# Side-chain swaps in a nanobody against the protease Prp

The target was Prp, a ribosomal processing cysteine protease. The modelled binding site combined one face of a helix with neighbouring strands and loops, giving a largely nonpolar surface with several charged residues.

Target sequence: MIYVLVAPDRIRVSGHANTAPKGSDIVCAAVSALTLTLIRGLKEIAGMLLYESVESGNICIEWQTVNDTGKALIDTWFLGICGVAENCPCINFIDE

Starting nanobody: AVQLQASGGGFVQPGGSLRLSCAASGFTFSIYRRGWFRQAPGKEREFVSAIGWNRDFIYYADSVKGRFTISRDNSKNTVYLQMNSLRAEDTATYYCAASELIFTVEAGEFDYWGQGTQVTVSS

Predicted starting complex, target first:
């Protein structure tokens, strides 16, 4: 299972799409690529100050202030995550 | 297919209370943002309230702030609108809506809509 948390001041993506069937790496790769791209966009395009921790199976970013560009990037990232989730029931949205 | 079913409308005297419910079904994932809109006869549909998945990102229209409370029960895929201190101007059809977007409160940004439930406030 991949767990996705979105809060006003942070995002966390944790876990693995680990199921017995082959192909779980593809879902993890898609989620990781979307999330790492978001991190770059928030820093380099939105100019946001992030506190980040990036480890295998655990990506966490935090911020104090989100601007309009950052909000658009996060919404875009979330649409991407939802698109992956439509093809795999291994993504689980959580609230803490 | 995603379906939203609003219920709990009815007739109430001014100053009274009603609780609306909106149950969601037919989606493969949690729809992150849920909201309530309303439309009185002859008027445009207007935003009432919205709530995010983790019960954060709570917004109210100025006209209902302090009187209405939005909440959600994710185990039932249901959103509630507790309406207190009701006034005649609250009379409308109330629609629940859902969006995949996190930050949006505009009606045009909601992808899924329920049929609506009638609320009538009159003496």
């Amino acid at each position: 299972m991949i767990y996705v948390l979105v809060a006003p001041d942070r995002i966390r993506v944790s876990g693995h799409a680990n199921t017995a069937p082959k192909g779980s790496d593809i879902v993890c790769a898609a989620v990781s690529a979307l999330t790492l791209t978001l991190i770059r966009g928030l820093k380099e395009i939105a100019g946001m100050l992030l506190y980040e921790s990036v480890e295998s199976g655990n990506i966490c970013i935090e911020w104090q202030t989100v601007n309009d560009t950052g909000k658009a990037l996060i919404d875009t990232w979330f649409l991407g995550i939802c698109g992956v989730a439509e093809n795999c029931p291994c993504i689980n949205f959580i609230d803490e | 297919a995603v379906q939203l079913q609003a219920s709990g409308g009815g007739f109430v005297q001014p100053g009274g209370s009603l609780r609306l419910s909106c149950a969601a079904s037919g989606f493969t994932f949690s729809i992150y943002r849920r909201g309530w809109f309303r439309q009185a006869p002859g008027k445009e549909r207007e935003f009432v309230s919205a709530i995010g998945w983790n019960r954060d990102f709570i917004y109210y229209a100025d006209s209902v702030k302090g009187r209405f409370t939005i909440s959600r029960d994710n185990s039932k895929n249901t959103v509630y609108l507790q309406m207190n201190s009701l006034r005649a101007e609250d009379t409308a059809t109330y629609y629940c809506a859902a969006s995949e977007l996190i930050f949006t409160v505009e009606a045009g940004e909601f992808d899924y809509w329920g049929q609506g439930t009638q609320v009538t406030v009159s003496s």

All structures and binding effects here came from computation, and none was measured. Numbering is sequential along each chain and follows no antibody scheme. Every swap was made in the nanobody and judged against the parent sequence, meaning the best design up to that point.

## Design 1: glutamine in place of Asp56

Glutamine in place of Asp56, in CDR2, was predicted to be harmless. Both side chains rested against target Pro8, so the charge seemed to matter little in this background. The parent sequence stayed as it was.

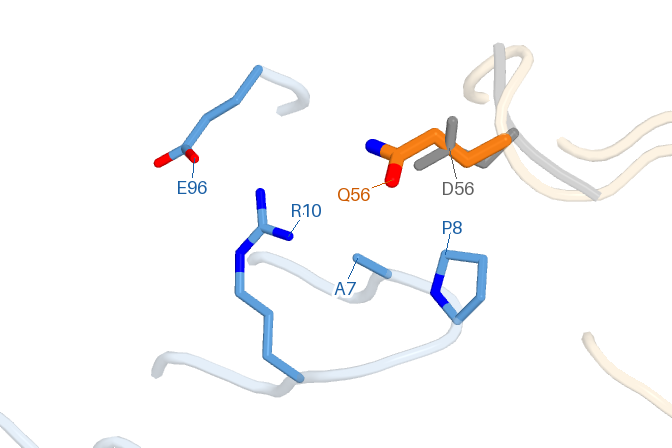
Asp56 (old, gray) and glutamine (new, orange), with target Ala7, Pro8, Arg10 and Glu96 in blue. In every panel, a dashed line is a polar contact in that particular model; a bond that most other predictions lack is treated as absent in the text.

## Design 2: leucine in place of Trp53

Putting leucine in place of Trp53, also in CDR2, was expected neither to help nor to hurt. Tryptophan only grazed target Phe93, and leucine only grazed target Ile94 and Asp95, apparently leaving little to lose. Tryptophan stayed.

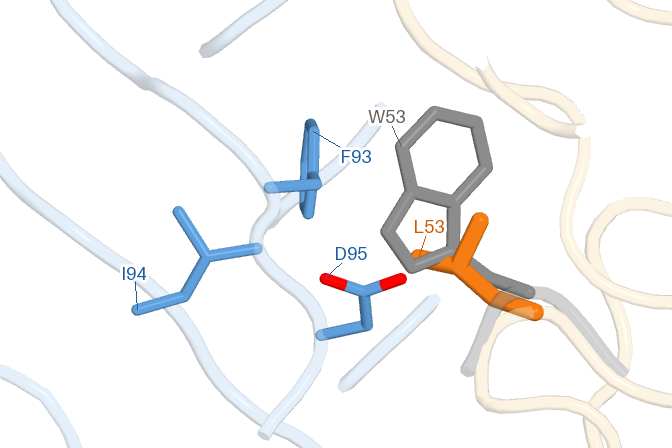
Leucine in place of Trp53, beside target Phe93, Ile94 and Asp95.

## Design 3: phenylalanine in place of Ile102

In CDR3, phenylalanine in place of Ile102 was predicted to be harmful and was dropped. Isoleucine had nestled against target Val6 and Phe78 while its backbone hydrogen-bonded to target Asp75. The variant could not be placed confidently, perhaps because the ring was too bulky.

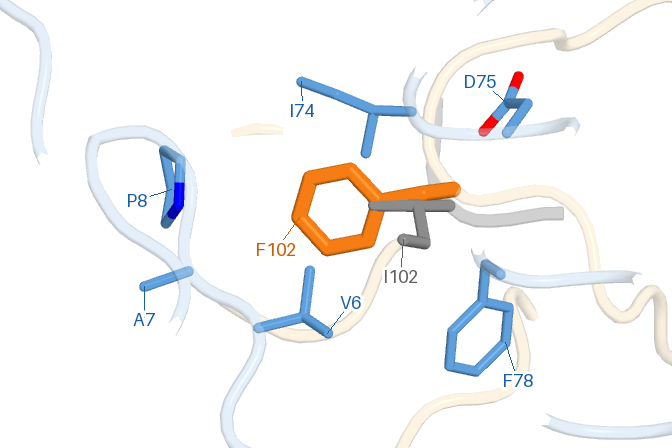
Phenylalanine in place of Ile102, near target Val6, Ile74, Asp75 and Phe78.

## Design 4: aspartate in place of Phe103

Aspartate in place of Phe103 was expected to hurt, so phenylalanine remained. This CDR3 residue had lain against target Lys71, Ile74 and Asp75, with a backbone hydrogen bond to the last. No reliable pose emerged, but a short acid plausibly lost that packing and repelled Asp75.

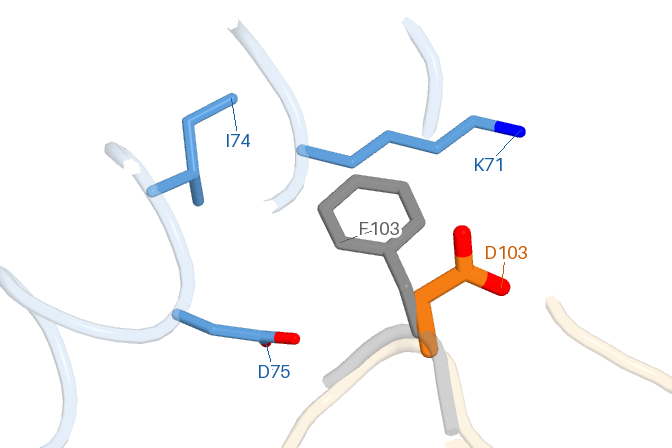
Aspartate in place of Phe103, overlaid on the parent pose with target Lys71, Ile74 and Asp75.

## Design 5: arginine in place of Leu101

Arginine in place of Leu101, in CDR3, was predicted to be harmless but was not adopted. Leucine had leaned on target Asp75 and Leu79, whereas arginine merely brushed them. Its positive charge brought no evident net benefit beside the acid.

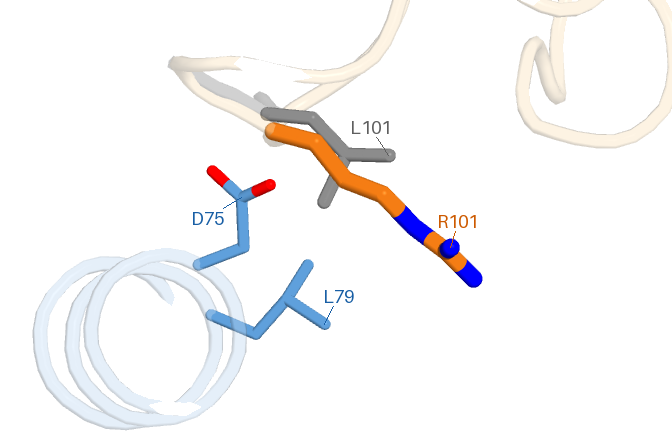
Arginine in place of Leu101, beside target Asp75 and Leu79.

## Design 6: arginine in place of Phe103

Arginine in place of Phe103 was predicted to be harmful and was set aside. The ring had covered target Lys71, Ile74 and Asp75, while the variant's placement was uncertain. With both charges faring poorly, loss of the nonpolar ring was the likelier cause.

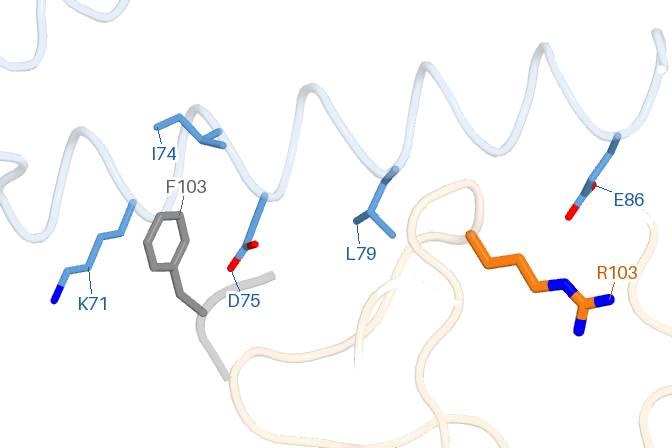
Arginine in place of Phe103, overlaid on the parent pose near target Lys71, Ile74 and Asp75.

## Design 7: leucine in place of Phe29

In CDR1, leucine in place of Phe29 was expected to make little difference, and phenylalanine stayed. The ring had touched target Ala85. The variant lacked a dependable pose, so this was weak evidence of tolerance.

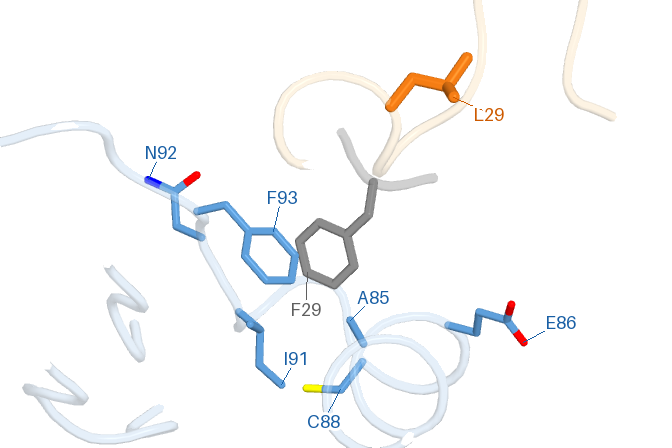
Leucine in place of Phe29, overlaid on the parent pose near target Ala85, Glu86 and Phe93.

## Design 8: leucine in place of Ile102

Leucine in place of Ile102 was predicted to be helpful and entered the parent sequence. It kept the packing with target Phe78 and the backbone bond to target Asp75. However, contact with target Val6 went, as did nanobody Phe103's backbone bond to Asp75. These contacts did not explain the gain, though branching farther from the backbone may have eased the fit.

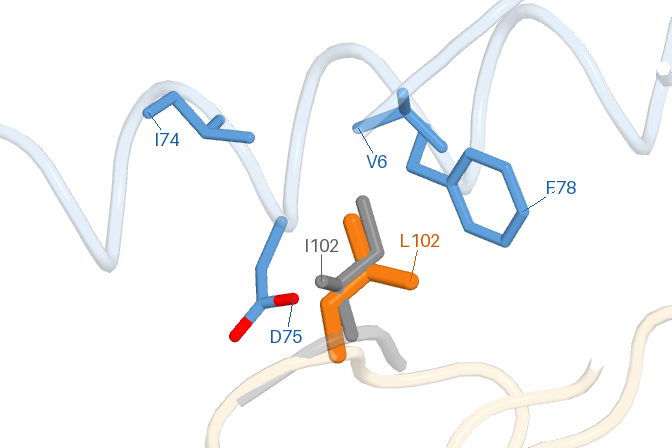
Leucine in place of Ile102, among target Val6, Ile74, Asp75 and Phe78.

## Design 9: leucine in place of Phe29, alongside Leu102

On the new parent sequence, leucine in place of Phe29 was expected to hurt and was discarded. Here the ring had reached target Ala85 and Glu86, while the smaller leucine made no lasting contact. Nanobody Phe103 regained its backbone bond to target Asp75, evidently without compensating.

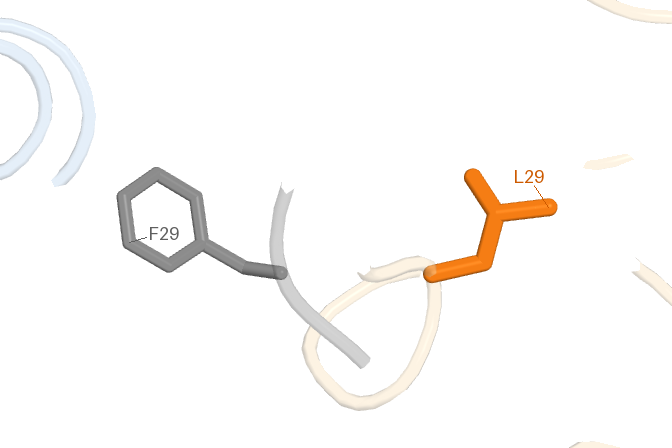
Leucine in place of Phe29, with the old nanobody overlaid on the new pose and no target residue close enough to draw.

## Design 10: glutamine in place of Asp56, alongside Leu102

Glutamine in place of Asp56 was predicted to be helpful this time and was carried forward. The longer, neutral side chain reached target Ala7 as well as Pro8, and nanobody Phe103 recovered its backbone bond to target Asp75. The swap's value apparently depended on having Leu102 in CDR3.

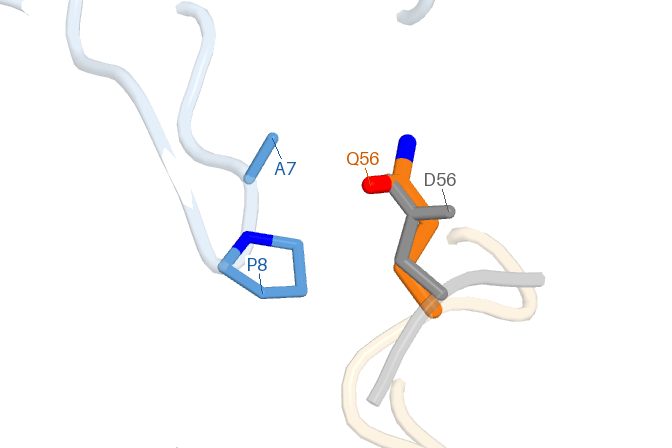
Glutamine in place of Asp56, beside target Ala7 and Pro8.

## Design 11: valine in place of Phe57

Valine in place of Phe57, in CDR2, was expected to hurt badly and was dropped. The ring had spanned target Val6, Ala7 and Pro8, but valine, probably too short, held none of them. Nanobody Ile31 also lost target Cys82, and nanobody Gln56 lost Ala7. A new backbone hydrogen bond between nanobody Thr104 and target Asp75 did not rescue the design.

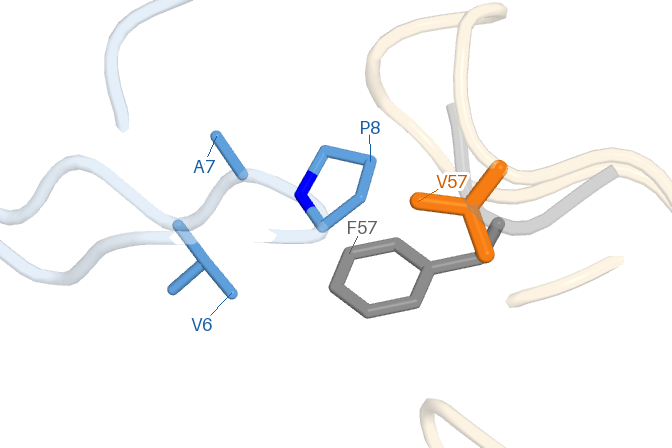
Valine in place of Phe57, with target Val6, Ala7 and Pro8.

## Design 12: threonine in place of Asn54

Threonine in place of Asn54, in CDR2, was predicted to be very harmful, so asparagine stayed. Its hydrogen bond to the backbone of target Val6 gave way to packing against target Asp95, suggesting that threonine's hydroxyl lacked the amide's reach. Nanobody Phe29 and Gln56 also lost target Glu86 and Ala7, respectively.

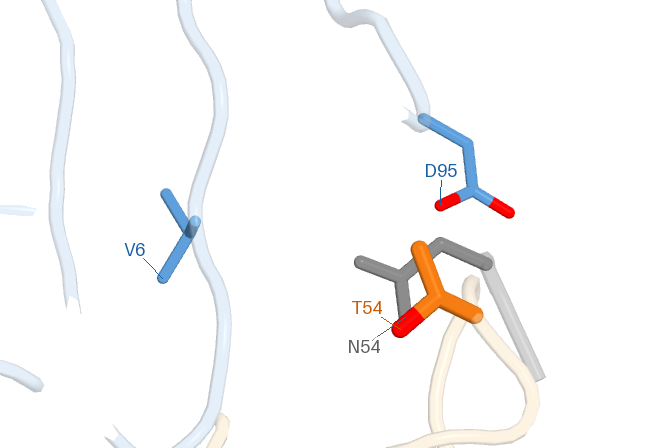
Threonine in place of Asn54, with target Val6 and Asp95.

## Design 13: arginine in place of Ile31

In CDR1, arginine in place of Ile31 was expected to help and joined the parent sequence. Arginine kept contact with target Phe93 but gave up Cys82, and nanobody Phe29 lost target Glu86. Meanwhile nanobody Trp53 settled against target Phe78, so the benefit may have come indirectly, through aromatic packing.

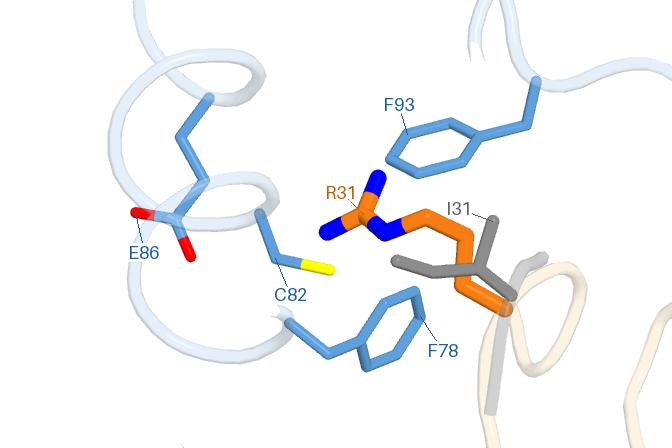
Arginine in place of Ile31, among target Phe78, Cys82, Glu86 and Phe93.

## Design 14: serine in place of Thr104

Serine in place of Thr104, in CDR3, was predicted to be helpful and was kept. Both residues only skimmed target Asp75, but nanobody Leu102 now reached target Val6. Removing a methyl group may have let the loop sit more snugly.

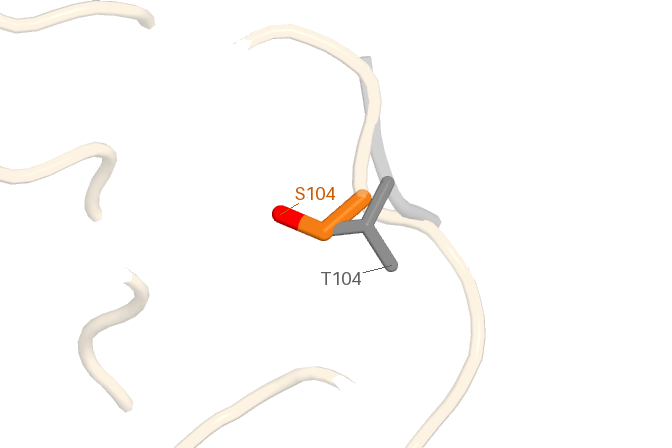
Serine in place of Thr104, with no target residue near enough to draw.

## Design 15: glutamine in place of Tyr59

Glutamine in place of Tyr59 was predicted to be harmless, leaving the parent sequence unchanged. Neither side chain at this CDR2 position engaged the target consistently, which probably explained the indifference.

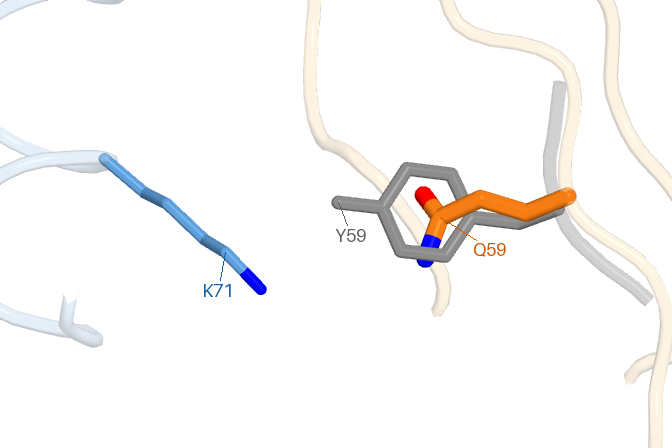
Glutamine in place of Tyr59, with target Lys71.

## Design 16: glutamine in place of Phe103

Putting glutamine in place of Phe103 was expected to hurt severely, and the swap was rejected. Without the ring that had covered target Lys71, Ile74 and Asp75, no trustworthy pose emerged. Glutamine is uncharged, which strengthened the inference that this patch needed nonpolar bulk.

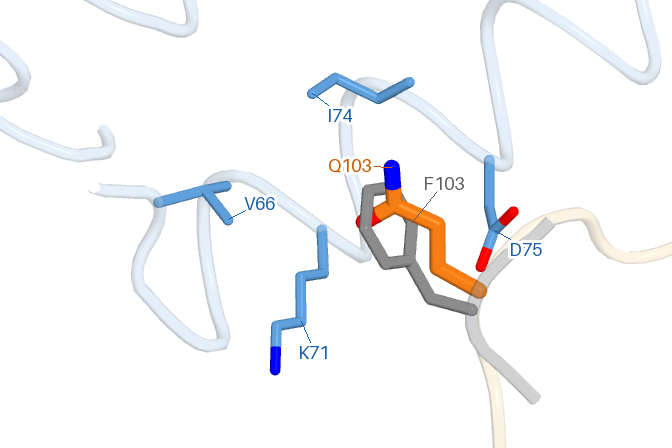
Glutamine in place of Phe103, overlaid on the parent pose with target Val66, Lys71, Ile74 and Asp75.

## Design 17: aspartate in place of Arg31

Aspartate in place of Arg31 was predicted to be very harmful, so arginine remained. Isoleucine and arginine had both packed against target Phe93, whereas aspartate made no stable contact. It probably offered too little hydrocarbon surface, and target Glu86 may have repelled it.

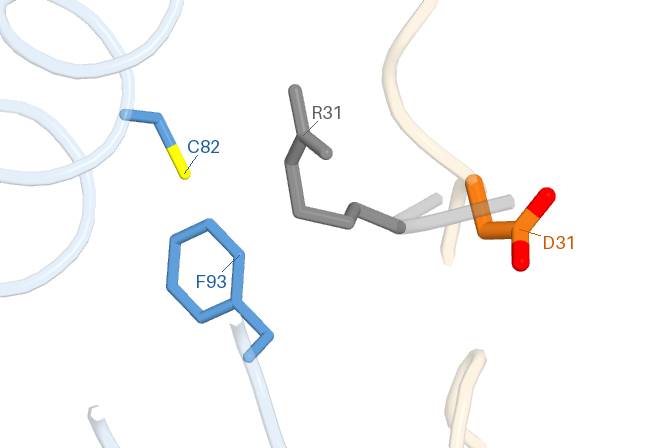
Aspartate in place of Arg31, with target Cys82 and Phe93.

## Design 18: tyrosine in place of Leu102

Tyrosine in place of Leu102 was expected to hurt greatly and was not kept. Leucine had fitted against target Val6 and Phe78, its backbone bonded to Asp75, while the variant could not be positioned reliably. As with phenylalanine, crowding by the ring was a plausible cause.

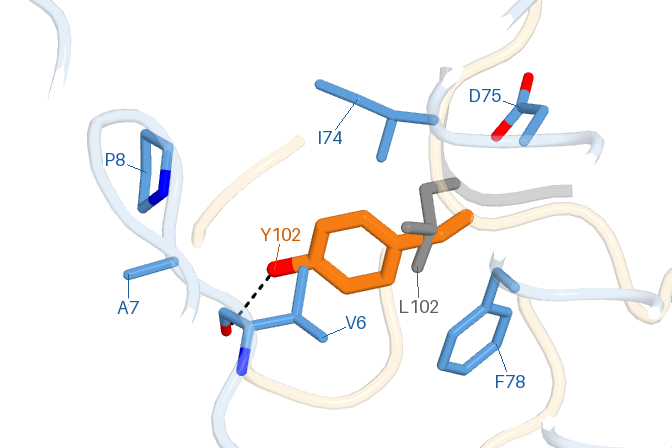
Tyrosine in place of Leu102, near target Val6, Ile74, Asp75 and Phe78.

## What this target wanted from a binder

Design 14 was the best overall, carrying Arg31, Gln56, Leu102 and Ser104. It was predicted to bind far better than the start, with a confidently modelled interface.

Final sequence: AVQLQASGGGFVQPGGSLRLSCAASGFTFSRYRRGWFRQAPGKEREFVSAIGWNRQFIYYADSVKGRFTISRDNSKNTVYLQMNSLRAEDTATYYCAASELLFSVEAGEFDYWGQGTQVTVSS

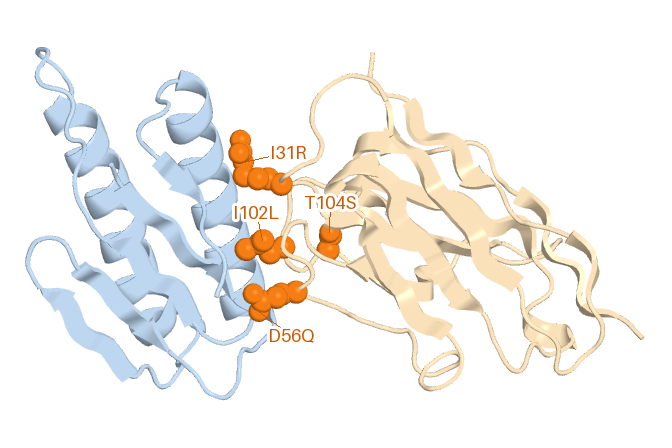
The final complex, with the target pale blue, the nanobody pale orange and the changed side chains as orange spheres.

In CDR3, the predictions favored leucine at 102 against target Val6 and Phe78, and phenylalanine at 103 across target Lys71 and Ile74, with both backbones hydrogen-bonded to target Asp75. A small serine suited neighbouring position 104.

In CDR2, they favored Asn54's amide bonded to the backbone of target Val6, with Gln56 and the Phe57 ring covering target Ala7 and Pro8. In CDR1, they preferred arginine at 31 against target Phe93 and, once Leu102 was present, phenylalanine over leucine at 29. Nanobody positions 53, 59 and 101 each tolerated one swap, although Trp53 was tested before it packed against target Phe78 and Phe93.

The predictions disfavored aromatic rings at 102, charged or polar side chains at 103, valine at 57, threonine at 54 and aspartate at 31.